# Tuning a minibinder against FlaF

The target, the flagellar biosynthesis regulator FlaF from Alphaproteobacteria: MYQLSYAEHLADNPKDSRDRERLALEHAVGLLQKAEVAGARSKESVEALGFVGKLWNAFIQDLVDPENDLSDVLRADLLSIGLWIIKEAALIRSGQSQNFRGVIEICSMIRDRLK

The starting binder, 65 residues long: MTLVELFERLAEKIEADPDLPEEGKENMRELLEFIREHLPGVESSEDISEEELDEMVEAYKSIFQ

A model of the two together, with the target as the first chain:
Amino acid sequence: MYQLSYAEHLADNPKDSRDRERLALEHAVGLLQKAEVAGARSKESVEALGFVGKLWNAFIQDLVDPENDLSDVLRADLLSIGLWIIKEAALIRSGQSQNFRGVIEICSMIRDRLK
Amino acid sequence: MTLVELFERLAEKIEADPDLPEEGKENMRELLEFIREHLPGVESSEDISEEELDEMVEAYKSIFQ
Repeated sequence: MYQLSYAEHLADNPKDSRDRERLALEHAVGLLQKAEVAGARSKESVEALGFVGKLWNAFIQDLVDPENDLSDVLRADLLSIGLWIIKEAALIRSGQSQNFRGVIEICSMIRDRLK
Repeated sequence: MTLVELFERLAEKIEADPDLPEEGKENMRELLEFIREHLPGVESSEDISEEELDEMVEAYKSIFQ
């Protein structure tokens, strides 16, 4: 119930925000790699897709905030990609997809560009 | 389907949208080019619905309003 306000407060510093986002994507990639090995019906998959969903929903909320320090171009790009990630993760969770690799590749690419 | 093909469909809808500014249409063309260059082998699930594509269009448009 609480702690969303805490995360928003920490994002007031752009450098700390970028480091937090990069570390979260790194954690997401690690979870997704374990889930890919364990399979879509594993508890590793439930954990990874839950984290990815929460992470990208939080990113999307930040991206639509007009006080976000990212350019409109980059915000729109990340929003489109983020919506795809959320839908792909939901398809994996429902058993309609096993495309962990696609989600891993995109999360990894974005993580690397935030360095 | 590939992620490229999904974004090609999204780009078609963006290009055809009468309410989206030219800046947004130009940006989507650039994003598609970036995906083609850096993510050409990434798979996307088949059966992304027209409704889901329309939702992505509306989210995209919200940035340029």

The site is mostly helical. One FlaF helix presents Ala76, Asp77, Leu79, Ser80, Trp84, Lys87 and Glu88, and another adds Ile106, Met109 and Arg113. The binder meets them with three helices and the long loop between helices 2 and 3.

All structures and binding effects here are computed, not measured. Each design is built from and compared with the best one so far, the template, and substitutions always refer to the binder.

## The long loop and its flanking helices

The Ile48Phe variant is predicted to be a much stronger binder than the starting design. In the binder's loop, Ile48 only grazes FlaF Leu91, whereas Phe48 rests against FlaF Trp84 and Lys87. A flat ring plausibly suits both the indole and the lysine's hydrocarbon stem. The backbone of binder Asp47 also gains a hydrogen bond to that lysine, although binder Leu3 and Val42 lose touch with FlaF Ile106 and Gly102, respectively. This becomes the template.

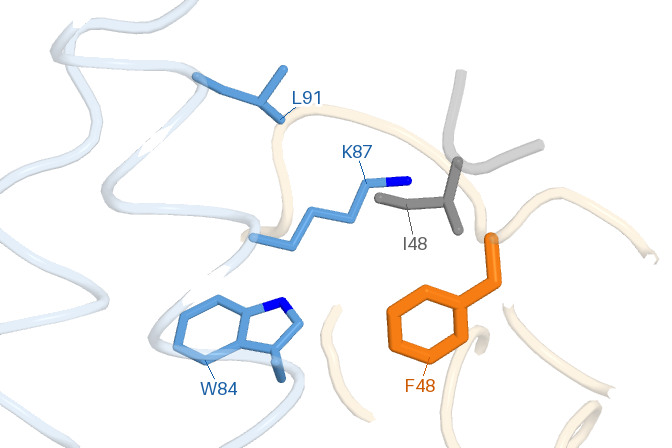
Ile48Phe near FlaF Trp84, Lys87 and Leu91, with the old side chain gray, the new one orange and target residues blue. Dashes in these pictures mark polar contacts in a single prediction; some don't hold up in repeat predictions, and the text doesn't count them.

Introducing Phe34Ile/Glu43Asp/Tyr60Gln is expected to lower binding sharply. In the template, Phe34 on helix 2 lies against FlaF Met109 and Arg113, the Glu43 backbone hydrogen-bonds to FlaF Asn99, and Tyr60 on helix 3 covers FlaF Ala76. The variant cannot be placed reliably, so its contacts are unknown. Removing two aromatic rings may cost too much packing, but no single substitution can be blamed.

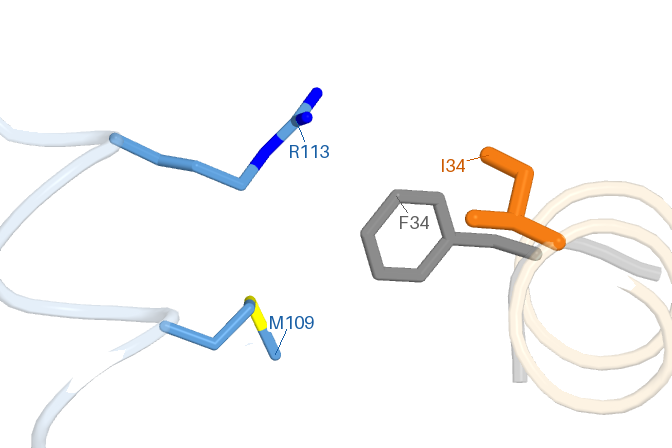
Phe34Ile overlaid on the template's pose, beside FlaF Met109 and Arg113.

The Leu10Phe/Ser44Ala variant's modelled grip is tighter than before. On helix 1, Phe10 settles against FlaF Ser80, which leucine hardly reached. In the loop, Ala44 gives up serine's hydrogen bond to FlaF Trp84 but still leans on the ring, so that bond looks dispensable. Either substitution could account for the gain, and both enter the template.

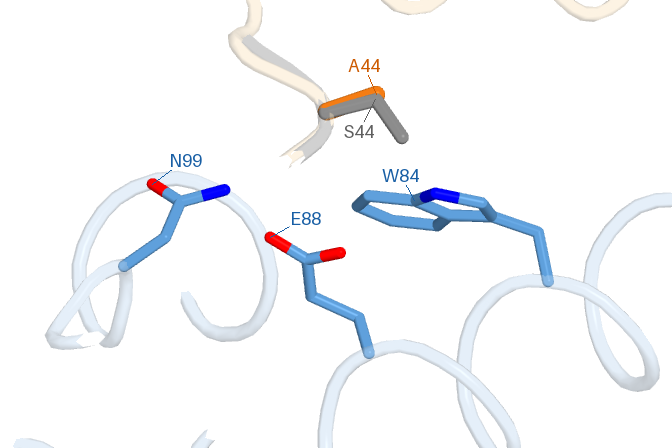
Ser44Ala with FlaF Trp84, Glu88 and Asn99.

Where Phe10His/Asn27Ile/Glu43Trp is made, predicted affinity falls steeply, and no trustworthy complex emerges. Asn27 on binder helix 2 touches FlaF Val73 and hydrogen-bonds to FlaF Asp77, so isoleucine could leave that carboxylate short of a partner. Histidine also makes the ring facing FlaF Ser80 more polar, and tryptophan adds bulk where the loop meets FlaF Asn99. Any of these may contribute.

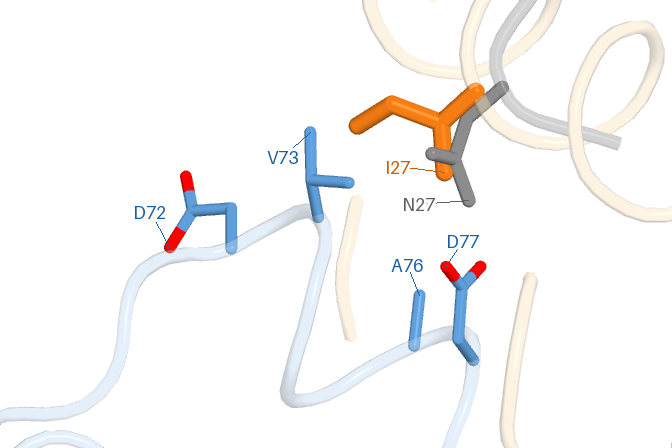
Asn27Ile overlaid on the template's pose, near FlaF Asp72, Val73, Ala76 and Asp77.

Here's what Ala44Tyr/Phe48Glu/Ala59Ile does to this binder: it greatly lowers computed affinity. There is no dependable pose to inspect, but glutamate removes the ring that lay against FlaF Trp84 and Lys87, a likely cost given the earlier gain there. Tyrosine and isoleucine also replace small alanines facing FlaF Trp84 and Leu79, respectively, and might crowd them.

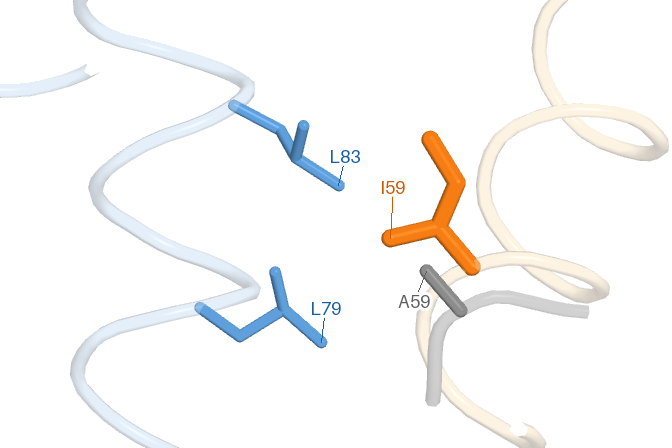
Ala59Ile beside FlaF Leu79 and Leu83.

## The helical contacts and the loop's acidic stretch

With Glu43Asp/Ile63Ala, binding drops heavily, per the model. Asp43 keeps the backbone hydrogen bond to FlaF Asn99. On helix 3, Ile63 spans FlaF Asp72, Arg75, Ala76 and Leu79, while alanine reaches only Arg75 and Ala76, adding a backbone hydrogen bond to the arginine. Binder Ala59 also leaves FlaF Leu79, and the loop loses its links from Val42 to FlaF Ile106 and from Asp47 to FlaF Lys87. Lost hydrophobic bulk at position 63 seems the likelier cause, though it isn't isolated.

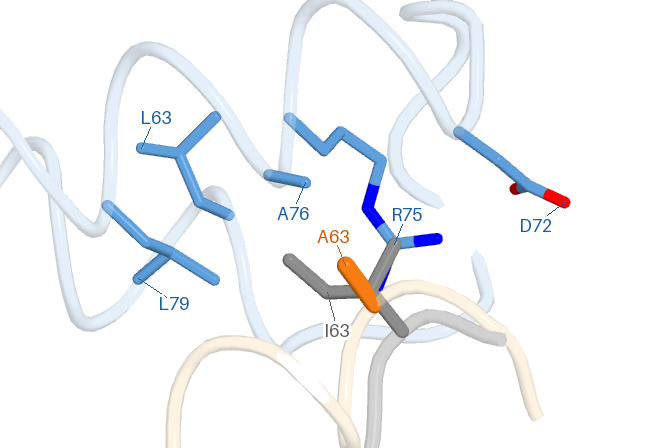
Ile63Ala among FlaF Leu63, Asp72, Arg75, Ala76 and Leu79.

The Phe7Ile/Phe34Glu variant is a far weaker binder than the template in the prediction. Phe7 on helix 1 sits against FlaF Ser80, while isoleucine only skims that serine and its neighbor Ile81. Glu34 still touches FlaF Met109 and forms a salt bridge with FlaF Arg113, and packing around FlaF Trp84 and Ile106 is reshuffled. The new charge pair apparently cannot make up for losing both rings.

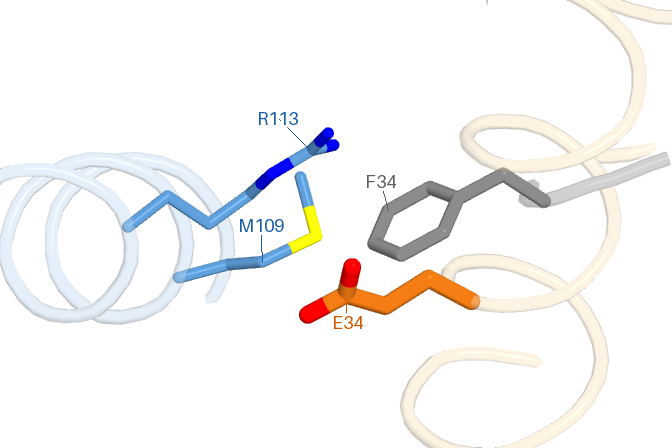
Phe34Glu with FlaF Met109 and Arg113.

Introducing Phe7Met/Asp47Met is predicted to cut binding severely, leaving the binder's placement uncertain. A flexible chain replaces the ring against FlaF Ser80. Binder Asp47 bonds to FlaF Lys87 through its backbone, which methionine could do in principle, so any cost there may come from loop shape or the lost negative charge.

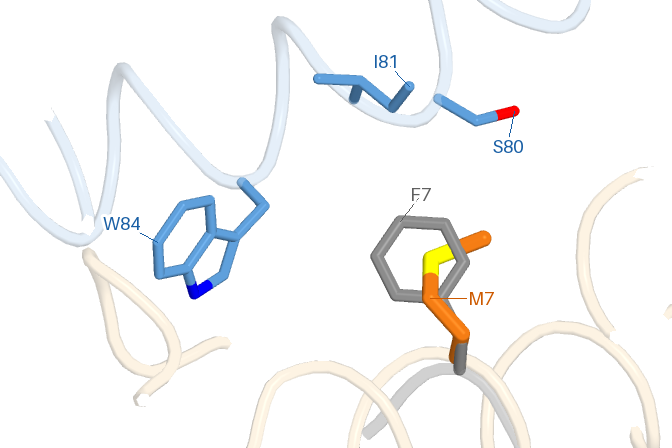
Phe7Met overlaid on the template's pose, near FlaF Ser80, Ile81 and Trp84.

The Phe34Val/Glu46Arg variant's computed grip is much looser than before. In the template's loop, Glu46 lies along FlaF Lys87 and Leu91 and forms a salt bridge with the lysine. Arginine would put like charges together, while valine at 34 offers less surface to FlaF Met109 and Arg113. Without a credible pose for the variant, both explanations remain inferences.

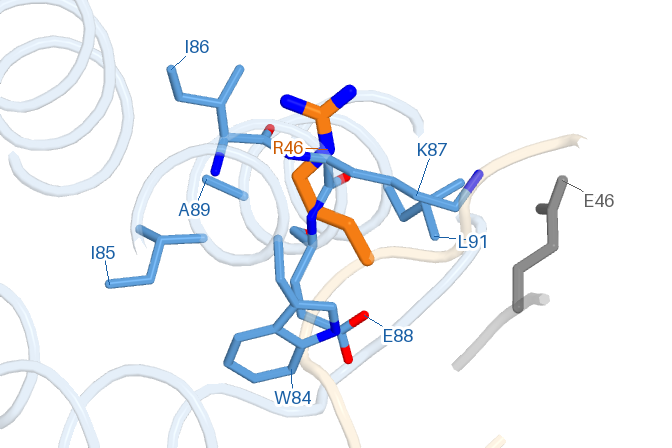
Glu46Arg overlaid on the template's pose, with FlaF residues including Trp84, Lys87, Glu88 and Leu91.

## The nonpolar patches at FlaF Ile106, Trp84 and Leu79

Where Leu39Phe is made, the binder's predicted affinity slips a long way. Leu39, early in the loop, rests on FlaF Ile106. Phenylalanine keeps the hydrophobic character but is larger and more rigid, and may not fit in this template. The complex is too uncertain to show a cause.

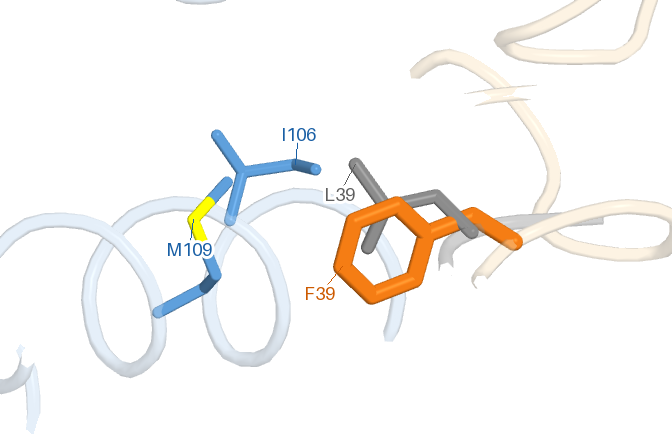
Leu39Phe overlaid on the template's pose, beside FlaF Ile106 and Met109.

Here's what Phe48Gln/Phe64Tyr does: it lowers modelled affinity substantially. Gln48 still touches FlaF Lys87 and even hydrogen-bonds to it, but no longer meets FlaF Trp84. On helix 3, Tyr64 covers FlaF Ala76 as phenylalanine did, while binder Val42 loses FlaF Ile106. This suggests that contact with the tryptophan is much of Phe48's value, though the added hydroxyl at 64 could also carry a cost.

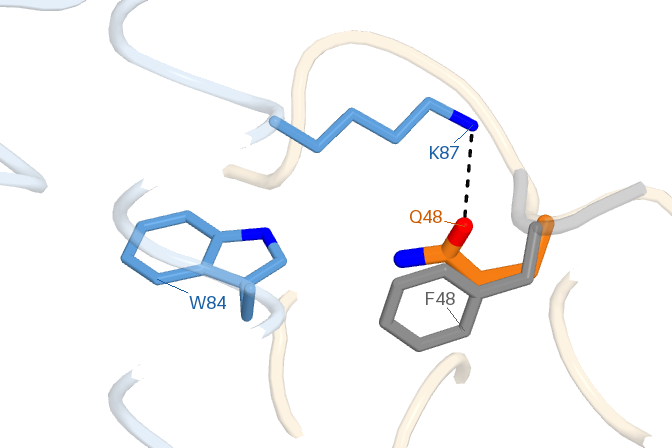
Phe48Gln with FlaF Trp84 and Lys87.

With Phe10Leu/Leu39Phe/Ala59Leu, binding rises, per the model. Phe39 now reaches FlaF Met109 as well as Ile106, and Leu59 on helix 3 offers FlaF Leu79 a larger nonpolar partner. The restored Leu10 again only brushes FlaF Ser80. Some packing is lost: binder Phe34 leaves FlaF Arg113, Val42 leaves FlaF Ile106, and Ala44 leaves FlaF Trp84.

Leu39Phe alone was strongly unfavorable, so its companions matter. Perhaps shrinking residue 10 makes room for the new ring, or Leu59 changes how the binder sits, but the contacts don't settle it. All three substitutions pass into the template.

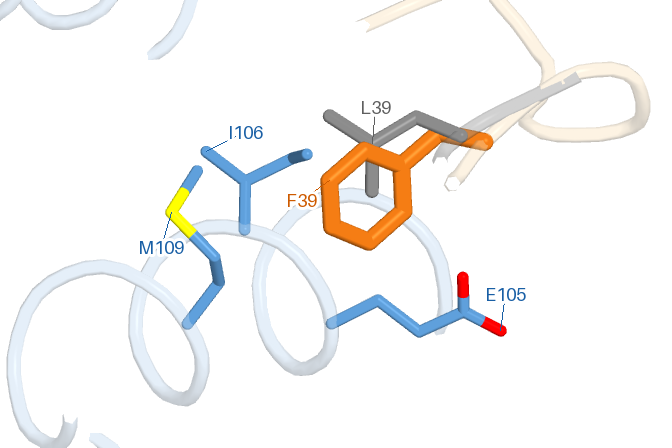
Leu39Phe with FlaF Glu105, Ile106 and Met109.

## Around FlaF Lys87 and Met109

The Phe39Asn/Glu46Asp variant is expected to be a much weaker binder than this template, and it yields no convincing pose. Asparagine puts a small polar amide where the ring covered FlaF Ile106 and Met109. Aspartate keeps the charge at 46 but is one methylene shorter, which may compromise its reach to FlaF Lys87 and Leu91.

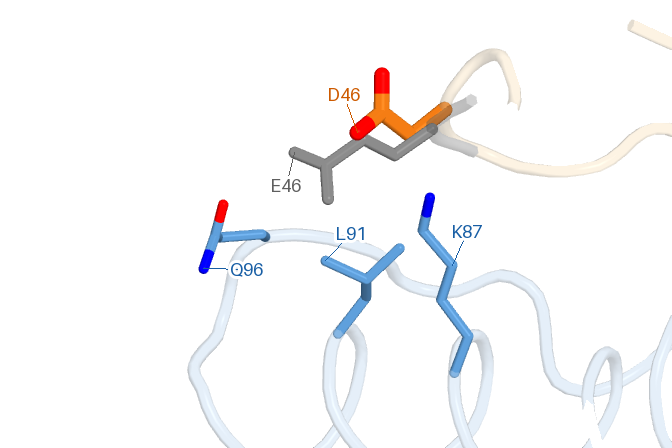
Glu46Asp near FlaF Lys87, Leu91 and Gln96.

Introducing Glu23Arg/Asp47Glu lowers predicted binding by a wide margin. Glu23 on helix 2 sits near the like-charged FlaF Asp72, but arginine forms no salt bridge there and finds no lasting target contact. Meanwhile, Glu47 loses the backbone hydrogen bond to FlaF Lys87 and scarcely meets that residue. Aspartate may help hold the loop in shape, though the two substitutions' effects cannot be separated.

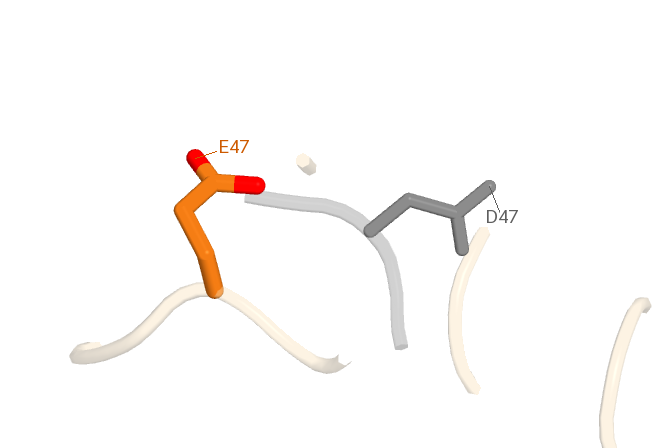
Asp47Glu, with the template binder overlaid on the variant's pose and no FlaF residue near enough to draw.

The Phe39Trp/Glu46Arg variant's grip is predicted to be far looser, with no well-defined binding mode. Tryptophan may be too bulky for the spot over FlaF Ile106 and Met109, and arginine again removes an acidic partner of FlaF Lys87. Both designs containing Arg46 fare badly, but each carries a second substitution.

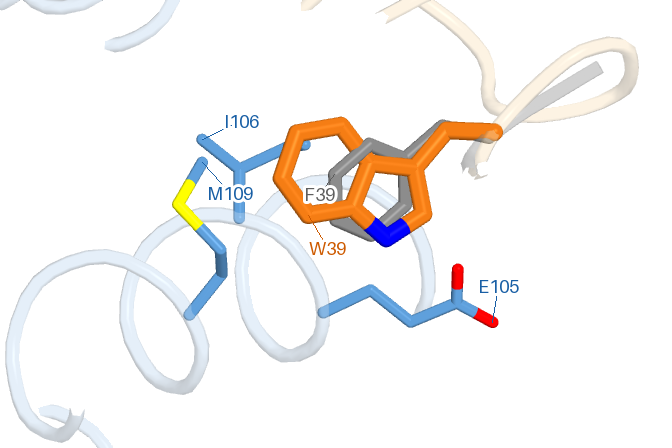
Phe39Trp overlaid on the template's pose, near FlaF Glu105, Ile106 and Met109.

Where Glu52Asp is made, computed affinity falls sharply. Either acid at this helix 3 position touches FlaF Lys87 and forms a salt bridge with it. The losses appear in the loop: binder Ser45 gives up its side-chain hydrogen bonds to FlaF Glu88 and Ser97, and binder Glu46 stops packing against the lysine. Plausibly, the shorter acid keeps its bridge only by pulling the surrounding network out of place.

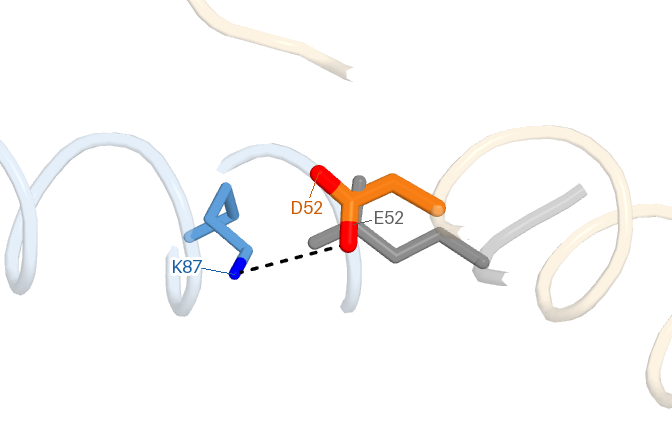
Glu52Asp beside FlaF Lys87.

## The whole interface

The best design overall is Leu39Phe/Ser44Ala/Ile48Phe/Ala59Leu relative to the start. It is predicted to bind far more strongly, and its interface is modelled with confidence.

Its sequence: MTLVELFERLAEKIEADPDLPEEGKENMRELLEFIREHFPGVEASEDFSEEELDEMVELYKSIFQ

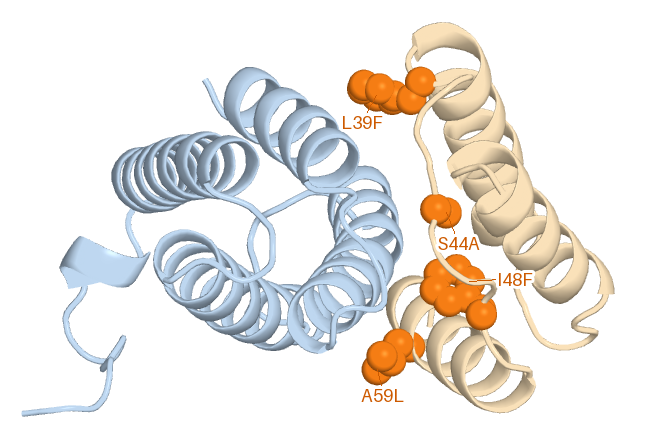
The final complex, with FlaF pale blue, the binder pale orange and side chains that differ from the start as orange spheres.

The predictions most clearly favor phenylalanine at binder position 48, against FlaF Trp84 and Lys87, and glutamate over aspartate at 52. Around them, they favor keeping the loop's polar network: Ser45 bonded to FlaF Glu88 and Ser97, and Glu46 and the Asp47 backbone engaging FlaF Lys87. Alanine is enough at 44.

Elsewhere, mostly on the evidence of combined substitutions, they favor substantial nonpolar side chains: binder Phe7 over FlaF Ser80 and Ile81, Phe34 on FlaF Met109, and Leu59 and Ile63 around FlaF Leu79. Binder Phe39 suits FlaF Ile106 and Met109, but is favored only alongside Leu10 and Leu59. Binder Asn27 supplies a polar partner for FlaF Asp77.

The predictions argue against shrinking the rings at 7 and 34 or the isoleucine at 63, trading aromatic packing for a new polar bond, and placing a positive charge beside FlaF Lys87. The acids near that lysine appear to need a particular length as well as a negative charge, so even swaps between aspartate and glutamate are risky there.